Scientist: The target is the disulfide bond formation protein DsbA from Streptomyces: MNDSSTARPAPVVLEVWCDLQCPDCRDALADLRALRARYGDRLEPRLRHFPLEKNKHAFAAAQAAEEAAEQGAAWPYVEAVLGRVEELNRGGEDFLVSVARELGLDAEEFDTALIDGRHILIVDADQAEGKAIGVTGTPTYVIGGERLDGGKSQEGLRGRIEEIADRLLAERA

The starting binder is a nanobody, numbered sequentially along its chain: EVQLVESGGGLVQAGESLRLSCAASGSISSLIYMGWYRQPPGKQREGVAAIISSDITRYAESVKGRFAISKANAKNTVYLQMNSLRPEDTAVYYCKVKDDTGYYWGQGTQVTVSS

Backbone model:
């Protein structure tokens, strides 16, 4: 049976390597919203953890984002934390748990998750991959095997992502 | 909805090996993370091994050099090879996977290591 023409092509994956205590990653959210609006289900953004050593609470924030993913609210949690980086700086883990409570998530489970280390291995694995592929700052984008450094927002950066996405989608059509 | 089916658990003597498998079924579109967790009797669940889509692996210190995680992406299956088993490895072992919609857990498989 020759039915391959009816299969929907796999989405283009856009990896976003982020430190959740990094203000530049907050600024990247606007670009992600625009890309999702343009491509819909044809573009799949994936958060990749790259907590920078200088950011005291970034590793805990990455673990908290994974707990939010466990509870079905990954992107709303990430957006809330990045939108309030100054509160993370002051409040640390207490702030991370308070955001979970504000979003209606199980805050008691969040508190336990930050203590029992259940997410350490996935965050550590992400960080190791980021280093291996040359990530040195955040945000960093990976699409179609190409790494794009976006430590400061640039208008042309979204255009470059769109150019690559359009090429990959055309090649899959 | 994603379902996970673990297999390969059982009763073995110290020093023997077991291989656990976890096959994902249902509407899993891609695997970002695959891992094994265990809950020893009377203790909290703890991470054992993890593998991500790029094949980077991480292990709990207590199992390094004895356990090996691997995957077969075409089958959405993750494996845990457990060598040189010890009585302290006795636990219910759980498979955990992540895709773009969230995390999914298996029901667990019992591993019992007698001295």
């Amino acid at each position: 049976m020759n039915d391959s023409s009816t299969a929907r092509p796999a989405p283009v994956v856009l990896e976003v390597w982020c430190d959740l205590q990094c203000p530049d990653c907050r600024d990247a959210l606007a670009d992600l919203r625009a890309l999702r609006a343009r491509y819909g289900d044809r573009l799949e953004p994936r958060l990749r953890h790259f907590p920078l050593e200088k950011n005291k609470h970034a590793f805990a924030a990455a673990q908290a984002a994974e707990e939010a993913a466990e509870q079905g609210a990954a992107w709303p949690y990430v957006e809330a934390v990045l939108g309030r980086v100054e509160e993370l700086n002051r409040g640390g883990e207490d702030f991370l748990v308070s955001v979970a409570r504000e979003l209606g998530l199980d805050a008691e489970e969040f508190d336990t998750a930050l203590i029992d280390g259940r997410h350490i291995l996935i965050v550590d694995a992400d960080q190791a991959e980021g280093k291996a592929i040359g990530v040195t700052g955040t945000p960093t984008y990976v699409i179609g095997g190409e790494r794009l450094d976006g430590g400061k927002s640039q208008e042309g950066l979204r255009g470059r992502i769109e150019e690559i996405a359009d090429r990959l989608l055309a090649e899959r059509a | 909805e994603v379902q996970l089916v673990e297999s390969g658990g059982g009763l073995v003597q110290a020093g023997e090996s077991l291989r656990l498998s976890c096959a994902a079924s249902g509407s899993i579109s891609s695997l970002i993370y695959m891992g094994w967790y265990r809950q020893p009797p009377g203790k909290q669940r703890e991470g054992v091994a993890a593998i991500i889509s790029s094949d980077i692996t991480r292990y709990a210190e207590s199992v390094k050099g004895r356990f090996a995680i691997s995957k077969a992406n075409a089958k959405n299956t993750v494996y845990l090879q457990m060598n040189s088993l010890r009585p302290e490895d006795t636990a219910v072992y759980y498979c955990k996977v992540k895709d773009d919609t969230g995390y999914y857990w298996g029901q667990g498989t019992q591993v019992t290591v007698s001295s």

How does it sit?

Colleague: Plausible as they may be, the structures and binding effects here are all computed, not measured. The binder covers a largely helical, acidic surface. Its CDR3 reaches the target's Glu66, Ala69 and Glu70, while CDR2 lies along the helix running from Leu121 to Glu129. CDR1 touches the target's Ile122 and Arg46. From the framework, Tyr37 hydrogen-bonds to the backbone of the target's Arg118, and Trp105 to Glu70.

Scientist: What happens to binding with phenylalanine in place of the binder's Tyr33 and leucine in place of its Tyr103?

Colleague: Binding probably deteriorates. In CDR1, Tyr33 rests on the target's Ile122. In CDR3, Tyr103 hydrogen-bonds to Glu66 and lies against Ala69 and Glu70. The variant has no reliable pose, and although leucine cannot make that hydrogen bond, this pair alone cannot tell us which mutation matters. The starting design remains the template, the best so far, on which the next variant is built.

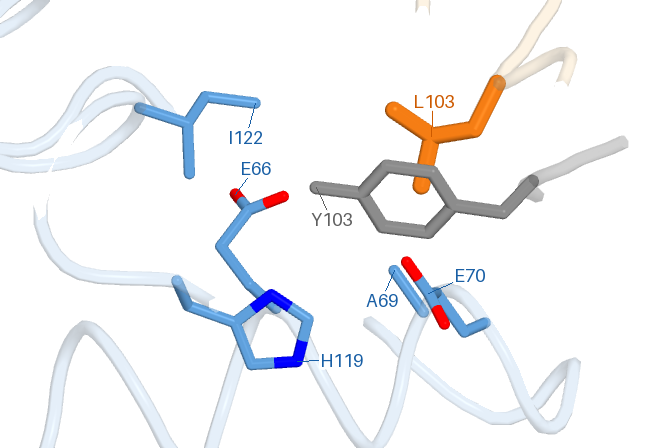
Leucine in place of Tyr103 near the target's Glu66, Ala69 and Glu70, with the old side chain gray, the new one orange and target residues blue. Throughout, dashed lines are the polar contacts of just the one model drawn; the text counts only contacts that most of the models share.

Scientist: Should a variant with phenylalanine in place of Tyr59 bind worse than the template?

Colleague: No, it should bind about the same. Either ring at this CDR2 position only grazes the target's Leu121, so the hydroxyl seems to add little. The template keeps tyrosine.

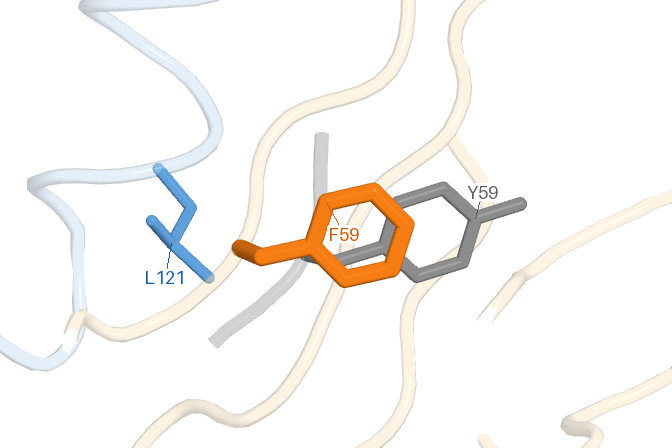
Phenylalanine in place of Tyr59, with the target's Leu121.

Scientist: With asparagine in place of Ser54, would the binder hold on more firmly?

Colleague: No, less firmly, by prediction. Ser54 in CDR2 sits against the target's Glu129 and hydrogen-bonds to it, while the variant has no dependable placement. Asparagine can donate hydrogen bonds too, but its larger amide may not fit where a short hydroxyl does. Serine stays.

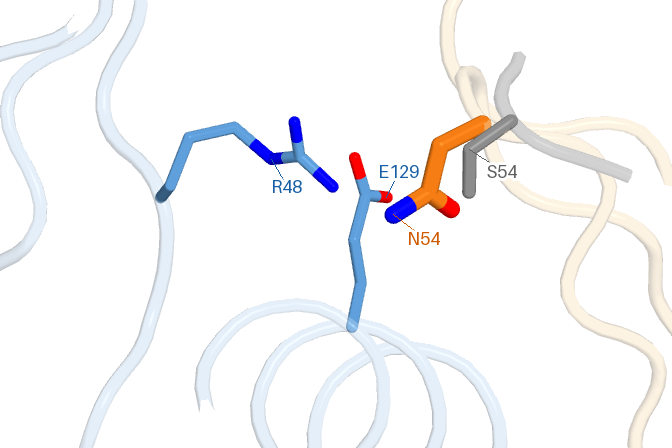
Asparagine in place of Ser54, overlaid on the template's pose near the target's Arg48 and Glu129.

Scientist: Is leucine in place of Asp100 a gain-of-affinity mutation?

Colleague: No, predicted affinity is essentially unchanged. Asp100 in CDR3 puts a negative charge beside Glu44, on a target strand. Leucine keeps the contact without the repulsion, but elsewhere the binder's Arg58 loses its salt bridge to the target's Asp124. Those effects may offset each other, and the mutation is not kept.

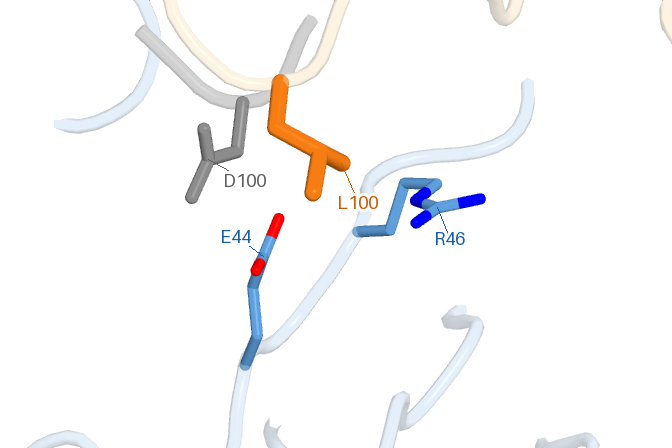
Leucine in place of Asp100, with the target's Glu44 and Arg46.

Scientist: What consequence does isoleucine in place of Tyr33 have?

Colleague: Binding is predicted to weaken. Tyrosine lays its ring on the target's Ile122, whereas the isoleucine variant finds no convincing pose. Hydrophobicity alone seems insufficient, perhaps because a branched side chain cannot reproduce a ring's broad, flat face. The template is unchanged.

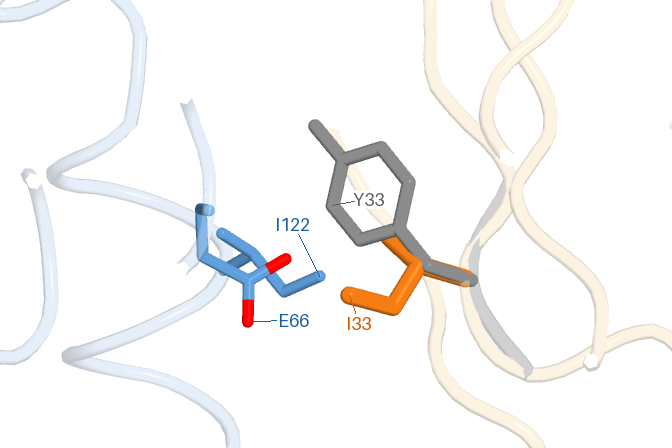
Isoleucine in place of Tyr33, overlaid on the template's pose near the target's Glu66 and Ile122.

Scientist: What happens with phenylalanine in place of Tyr33 on its own?

Colleague: Binding probably improves, and this becomes the template. Both rings rest on the target's Ile122, so the contacts don't explain the gain. Possibly the spot suits a ring with no hydroxyl to bury. The result also points to leucine at 103 as the liability in the earlier pair.

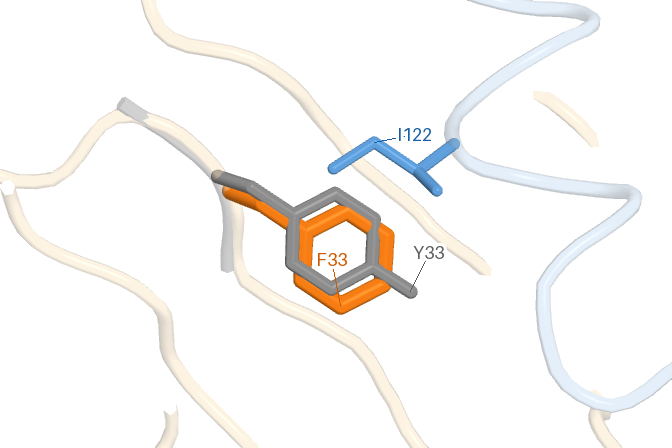
Phenylalanine in place of Tyr33, with the target's Ile122.

Scientist: Should serine in place of Lys96 bind worse than this template?

Colleague: Yes, it is expected to be far worse. Lys96 in CDR3 forms a salt bridge with the target's Glu70. Serine has neither the charge nor the reach for that, which plausibly explains why the variant cannot be placed with confidence. Lysine stays.

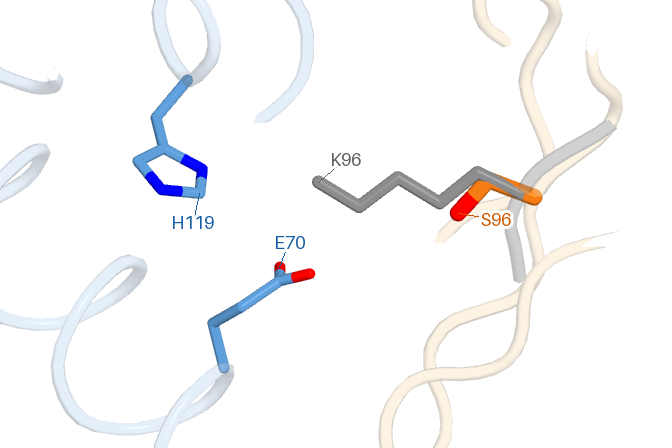
Serine in place of Lys96, overlaid on the template's pose near the target's Glu70 and His119.

Scientist: With leucine in place of Ile32 and serine in place of Asp100, would the binder grip more firmly?

Colleague: Yes, more firmly in the prediction, and both mutations enter the template. Ile32 in CDR1 touches the target's Arg46 in the starting design but has no stable contact in the Phe33 design. Leucine reaches Arg46 again. Meanwhile, Ser100 only brushes Glu44 and removes the like charge beside it. Either could help, but neither is tested alone, and removing that charge with leucine brings no predicted gain.

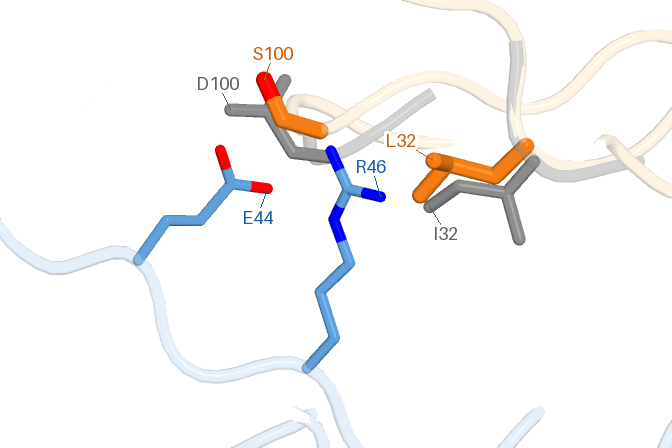
Leucine in place of Ile32 and serine in place of Asp100, with the target's Glu44 and Arg46.

Scientist: Does isoleucine in place of Tyr59 raise affinity?

Colleague: No, it reduces predicted affinity, so tyrosine stays. The faint touch on the target's Leu121 disappears, though that seems too little to explain the result. Since phenylalanine is tolerated, a ring here may help support CDR2 itself.

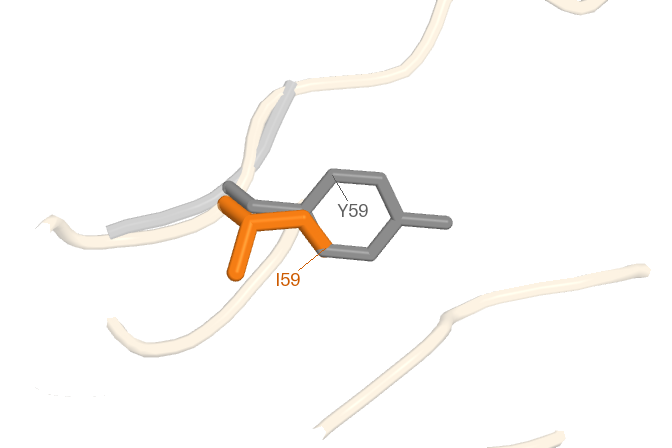
Isoleucine in place of Tyr59, with no target residue close enough to be drawn.

Scientist: What is the effect of tyrosine in place of Lys98?

Colleague: Modelled binding becomes much weaker. Lys98 in CDR3 makes a salt bridge with the target's Glu66, and the variant has no trustworthy pose. A bulky, neutral ring is apparently no substitute for a flexible positive side chain, so the template stands.

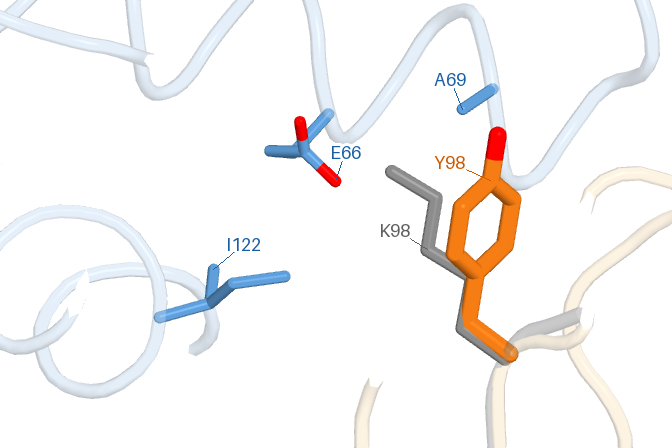
Tyrosine in place of Lys98, overlaid on the template's pose near the target's Glu66, Ala69 and Ile122.

Scientist: And what happens with glutamate in place of Lys98?

Colleague: Binding probably deteriorates sharply, again with no settled pose. Glutamate would turn the attraction to the target's Glu66 into repulsion. Both replacements give up the positive charge, which suggests it is what this position needs. Lysine is retained.

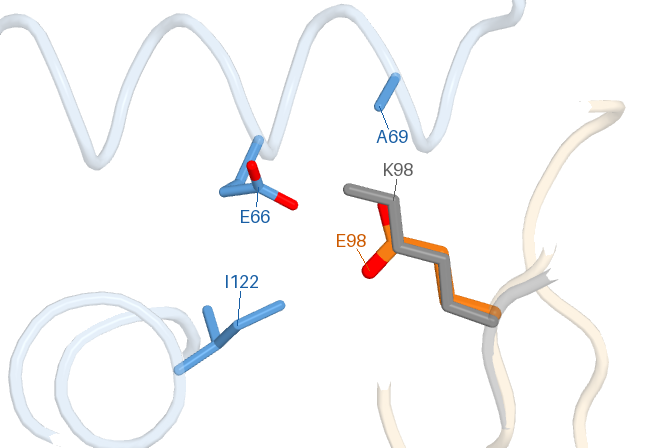
Glutamate in place of Lys98, overlaid on the template's pose near the target's Glu66, Ala69 and Ile122.

Scientist: Should asparagine in place of Tyr103 bind worse than the template?

Colleague: Yes, it should be far worse, and it is set aside. Tyrosine covers the target's Ala69 and Glu70 while its hydroxyl reaches Glu66. Asparagine is polar but probably too short to do both, and the variant's placement is uncertain.

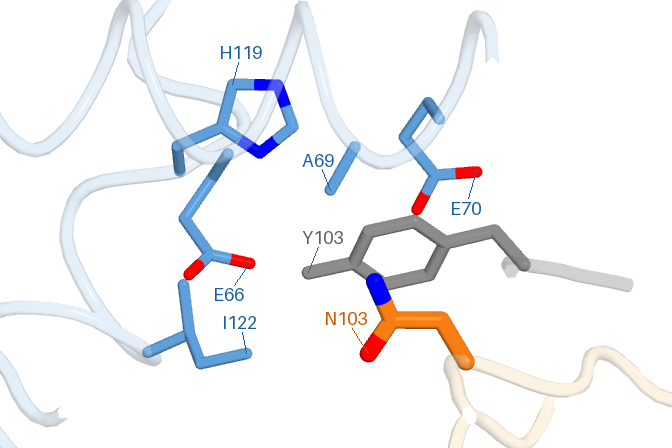
Asparagine in place of Tyr103, with the target's Glu66, Ala69 and Glu70.

Scientist: Would threonine in place of Arg58 give a firmer hold?

Colleague: Yes, the predicted hold is firmer, making this the new template. By this stage Arg58 in CDR2 merely leans on the target's Asp124 and Ala125, without its original salt bridge. Threonine keeps both contacts and adds a hydrogen bond to the backbone of Leu121. A short hydroxyl side chain seems to suit this close approach to the helix better than a long, flexible one.

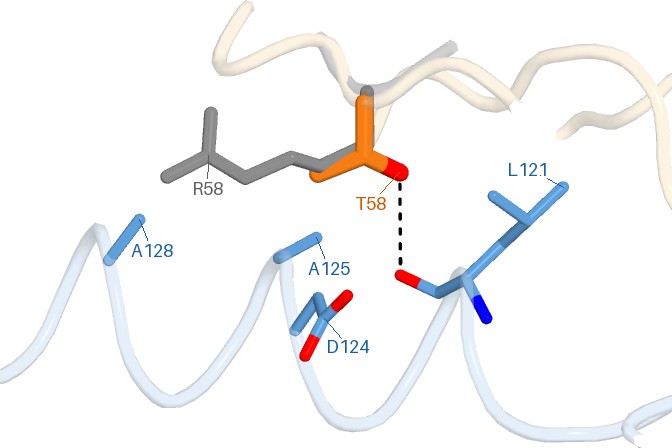
Threonine in place of Arg58, with the target's Leu121, Asp124 and Ala125.

Scientist: Is there an affinity gain from valine in place of Ile52 together with tyrosine in place of Lys96?

Colleague: No, predicted affinity falls steeply, and neither is kept. In the template, Ile52 in CDR2 nestles against the target's Ala125 and Glu129, and Lys96 pairs with Glu70. The variant yields no credible pose. Losing the salt bridge could be enough, given the result with serine at 96, but valine's own effect is unknown.

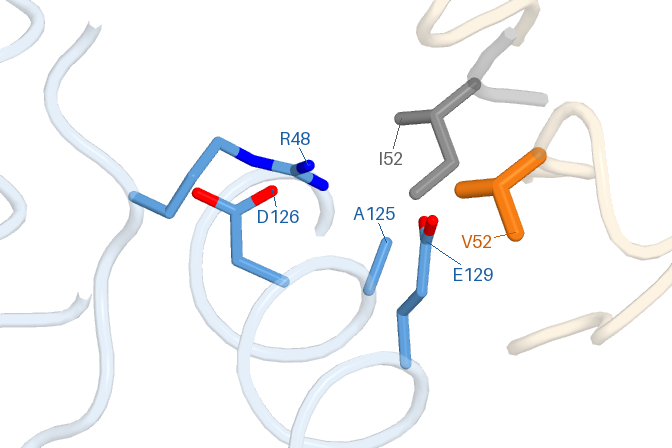
Valine in place of Ile52, overlaid near the target's Ala125 and Glu129 among its neighbours.

Scientist: What consequence does histidine in place of Tyr103 have?

Colleague: Binding is expected to become much weaker. Histidine still lies against the target's Ala69 and Glu70, but the hydrogen bond to Glu66 is gone, and the binder's Ile56 also loses contact with Ala125. Taken with leucine and asparagine, this suggests the position needs both tyrosine's ring and its far-reaching hydroxyl. Tyrosine stays.

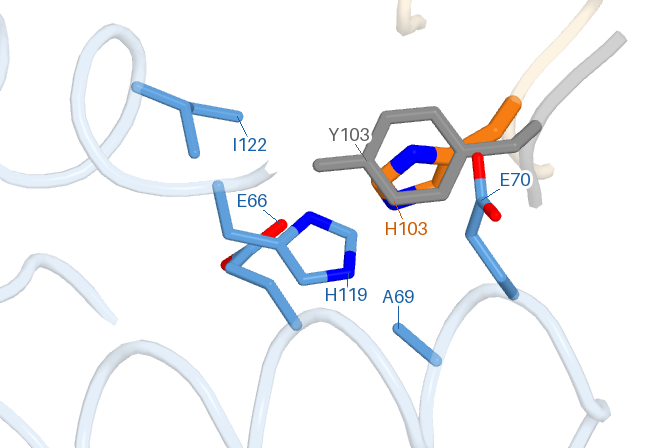
Histidine in place of Tyr103, with the target's Glu66, Ala69 and Glu70.

Scientist: What happens with serine in place of Thr58?

Colleague: Binding probably stays level. Serine preserves the hydrogen bond to the backbone of the target's Leu121, and it rests on that residue instead of Asp124 and Ala125. Threonine's methyl group therefore looks dispensable, but with no gain the template keeps it.

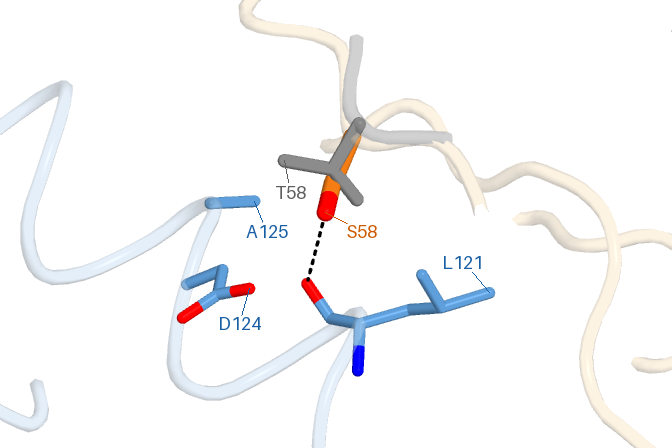
Serine in place of Thr58, with the target's Leu121, Asp124 and Ala125.

Scientist: Should valine in place of Thr58 bind worse than the template?

Colleague: Yes, far worse, according to the prediction. Valine has nearly threonine's shape and touches the target's Leu121, Asp124 and Ala125, but it cannot make the backbone hydrogen bond. Elsewhere the binder's Phe33 gains contact with Leu121, while Ile56 loses Ala125 and Tyr103 loses Ala69. With serine tolerated, the hydroxyl looks like the important feature, perhaps because it fixes how the binder sits. Threonine stays.

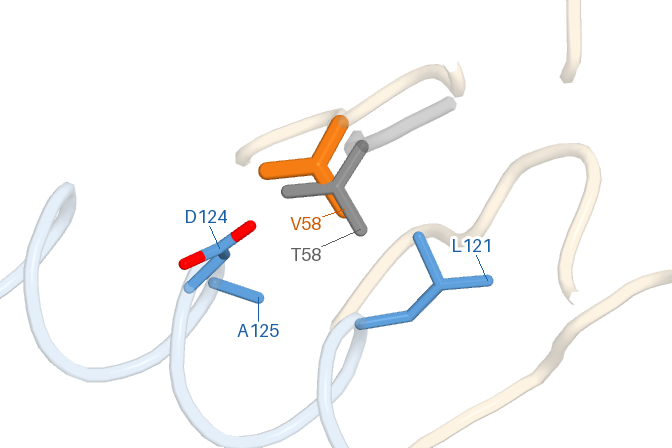
Valine in place of Thr58, with the target's Leu121, Asp124 and Ala125.

Scientist: Which design comes out best overall?

Colleague: The one with leucine in place of Ile32, phenylalanine in place of Tyr33, threonine in place of Arg58 and serine in place of Asp100. It is predicted to bind far better than the start, with a confidently modelled interface.

Its sequence is: EVQLVESGGGLVQAGESLRLSCAASGSISSLLFMGWYRQPPGKQREGVAAIISSDITTYAESVKGRFAISKANAKNTVYLQMNSLRPEDTAVYYCKVKDSTGYYWGQGTQVTVSS

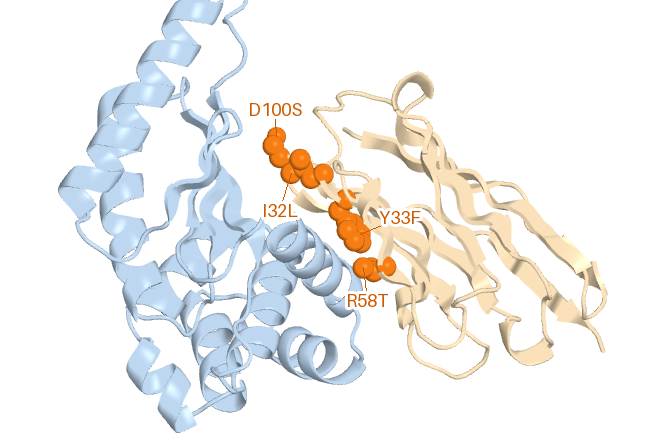
The whole final complex, with the target pale blue, the binder pale orange and the side chains that differ from the start as orange spheres.

Scientist: So what does this target want from a binder?

Colleague: The predictions favor lysines at binder positions 96 and 98, facing the target's Glu70 and Glu66, with Tyr103 spanning the same acidic patch. They favor phenylalanine at 33 against Ile122, and small hydroxyl side chains in CDR2: serine at 54 for Glu129, and threonine or serine at 58 for the Leu121 backbone.

The binder's Ala50, Ile52 and Ile56 supply nonpolar packing along that helix, and Tyr37 and Trp105 add hydrogen bonds, though none is varied alone. Leu32 and Ser100 are favored only as a pair, and neither is a steady contact in the final model.

The predictions argue against giving up either lysine's charge, replacing Tyr103 with smaller side chains, swapping the rings at 33 or 59 for isoleucine, enlarging Ser54 to asparagine, or trading the hydroxyl at 58 for a purely nonpolar group.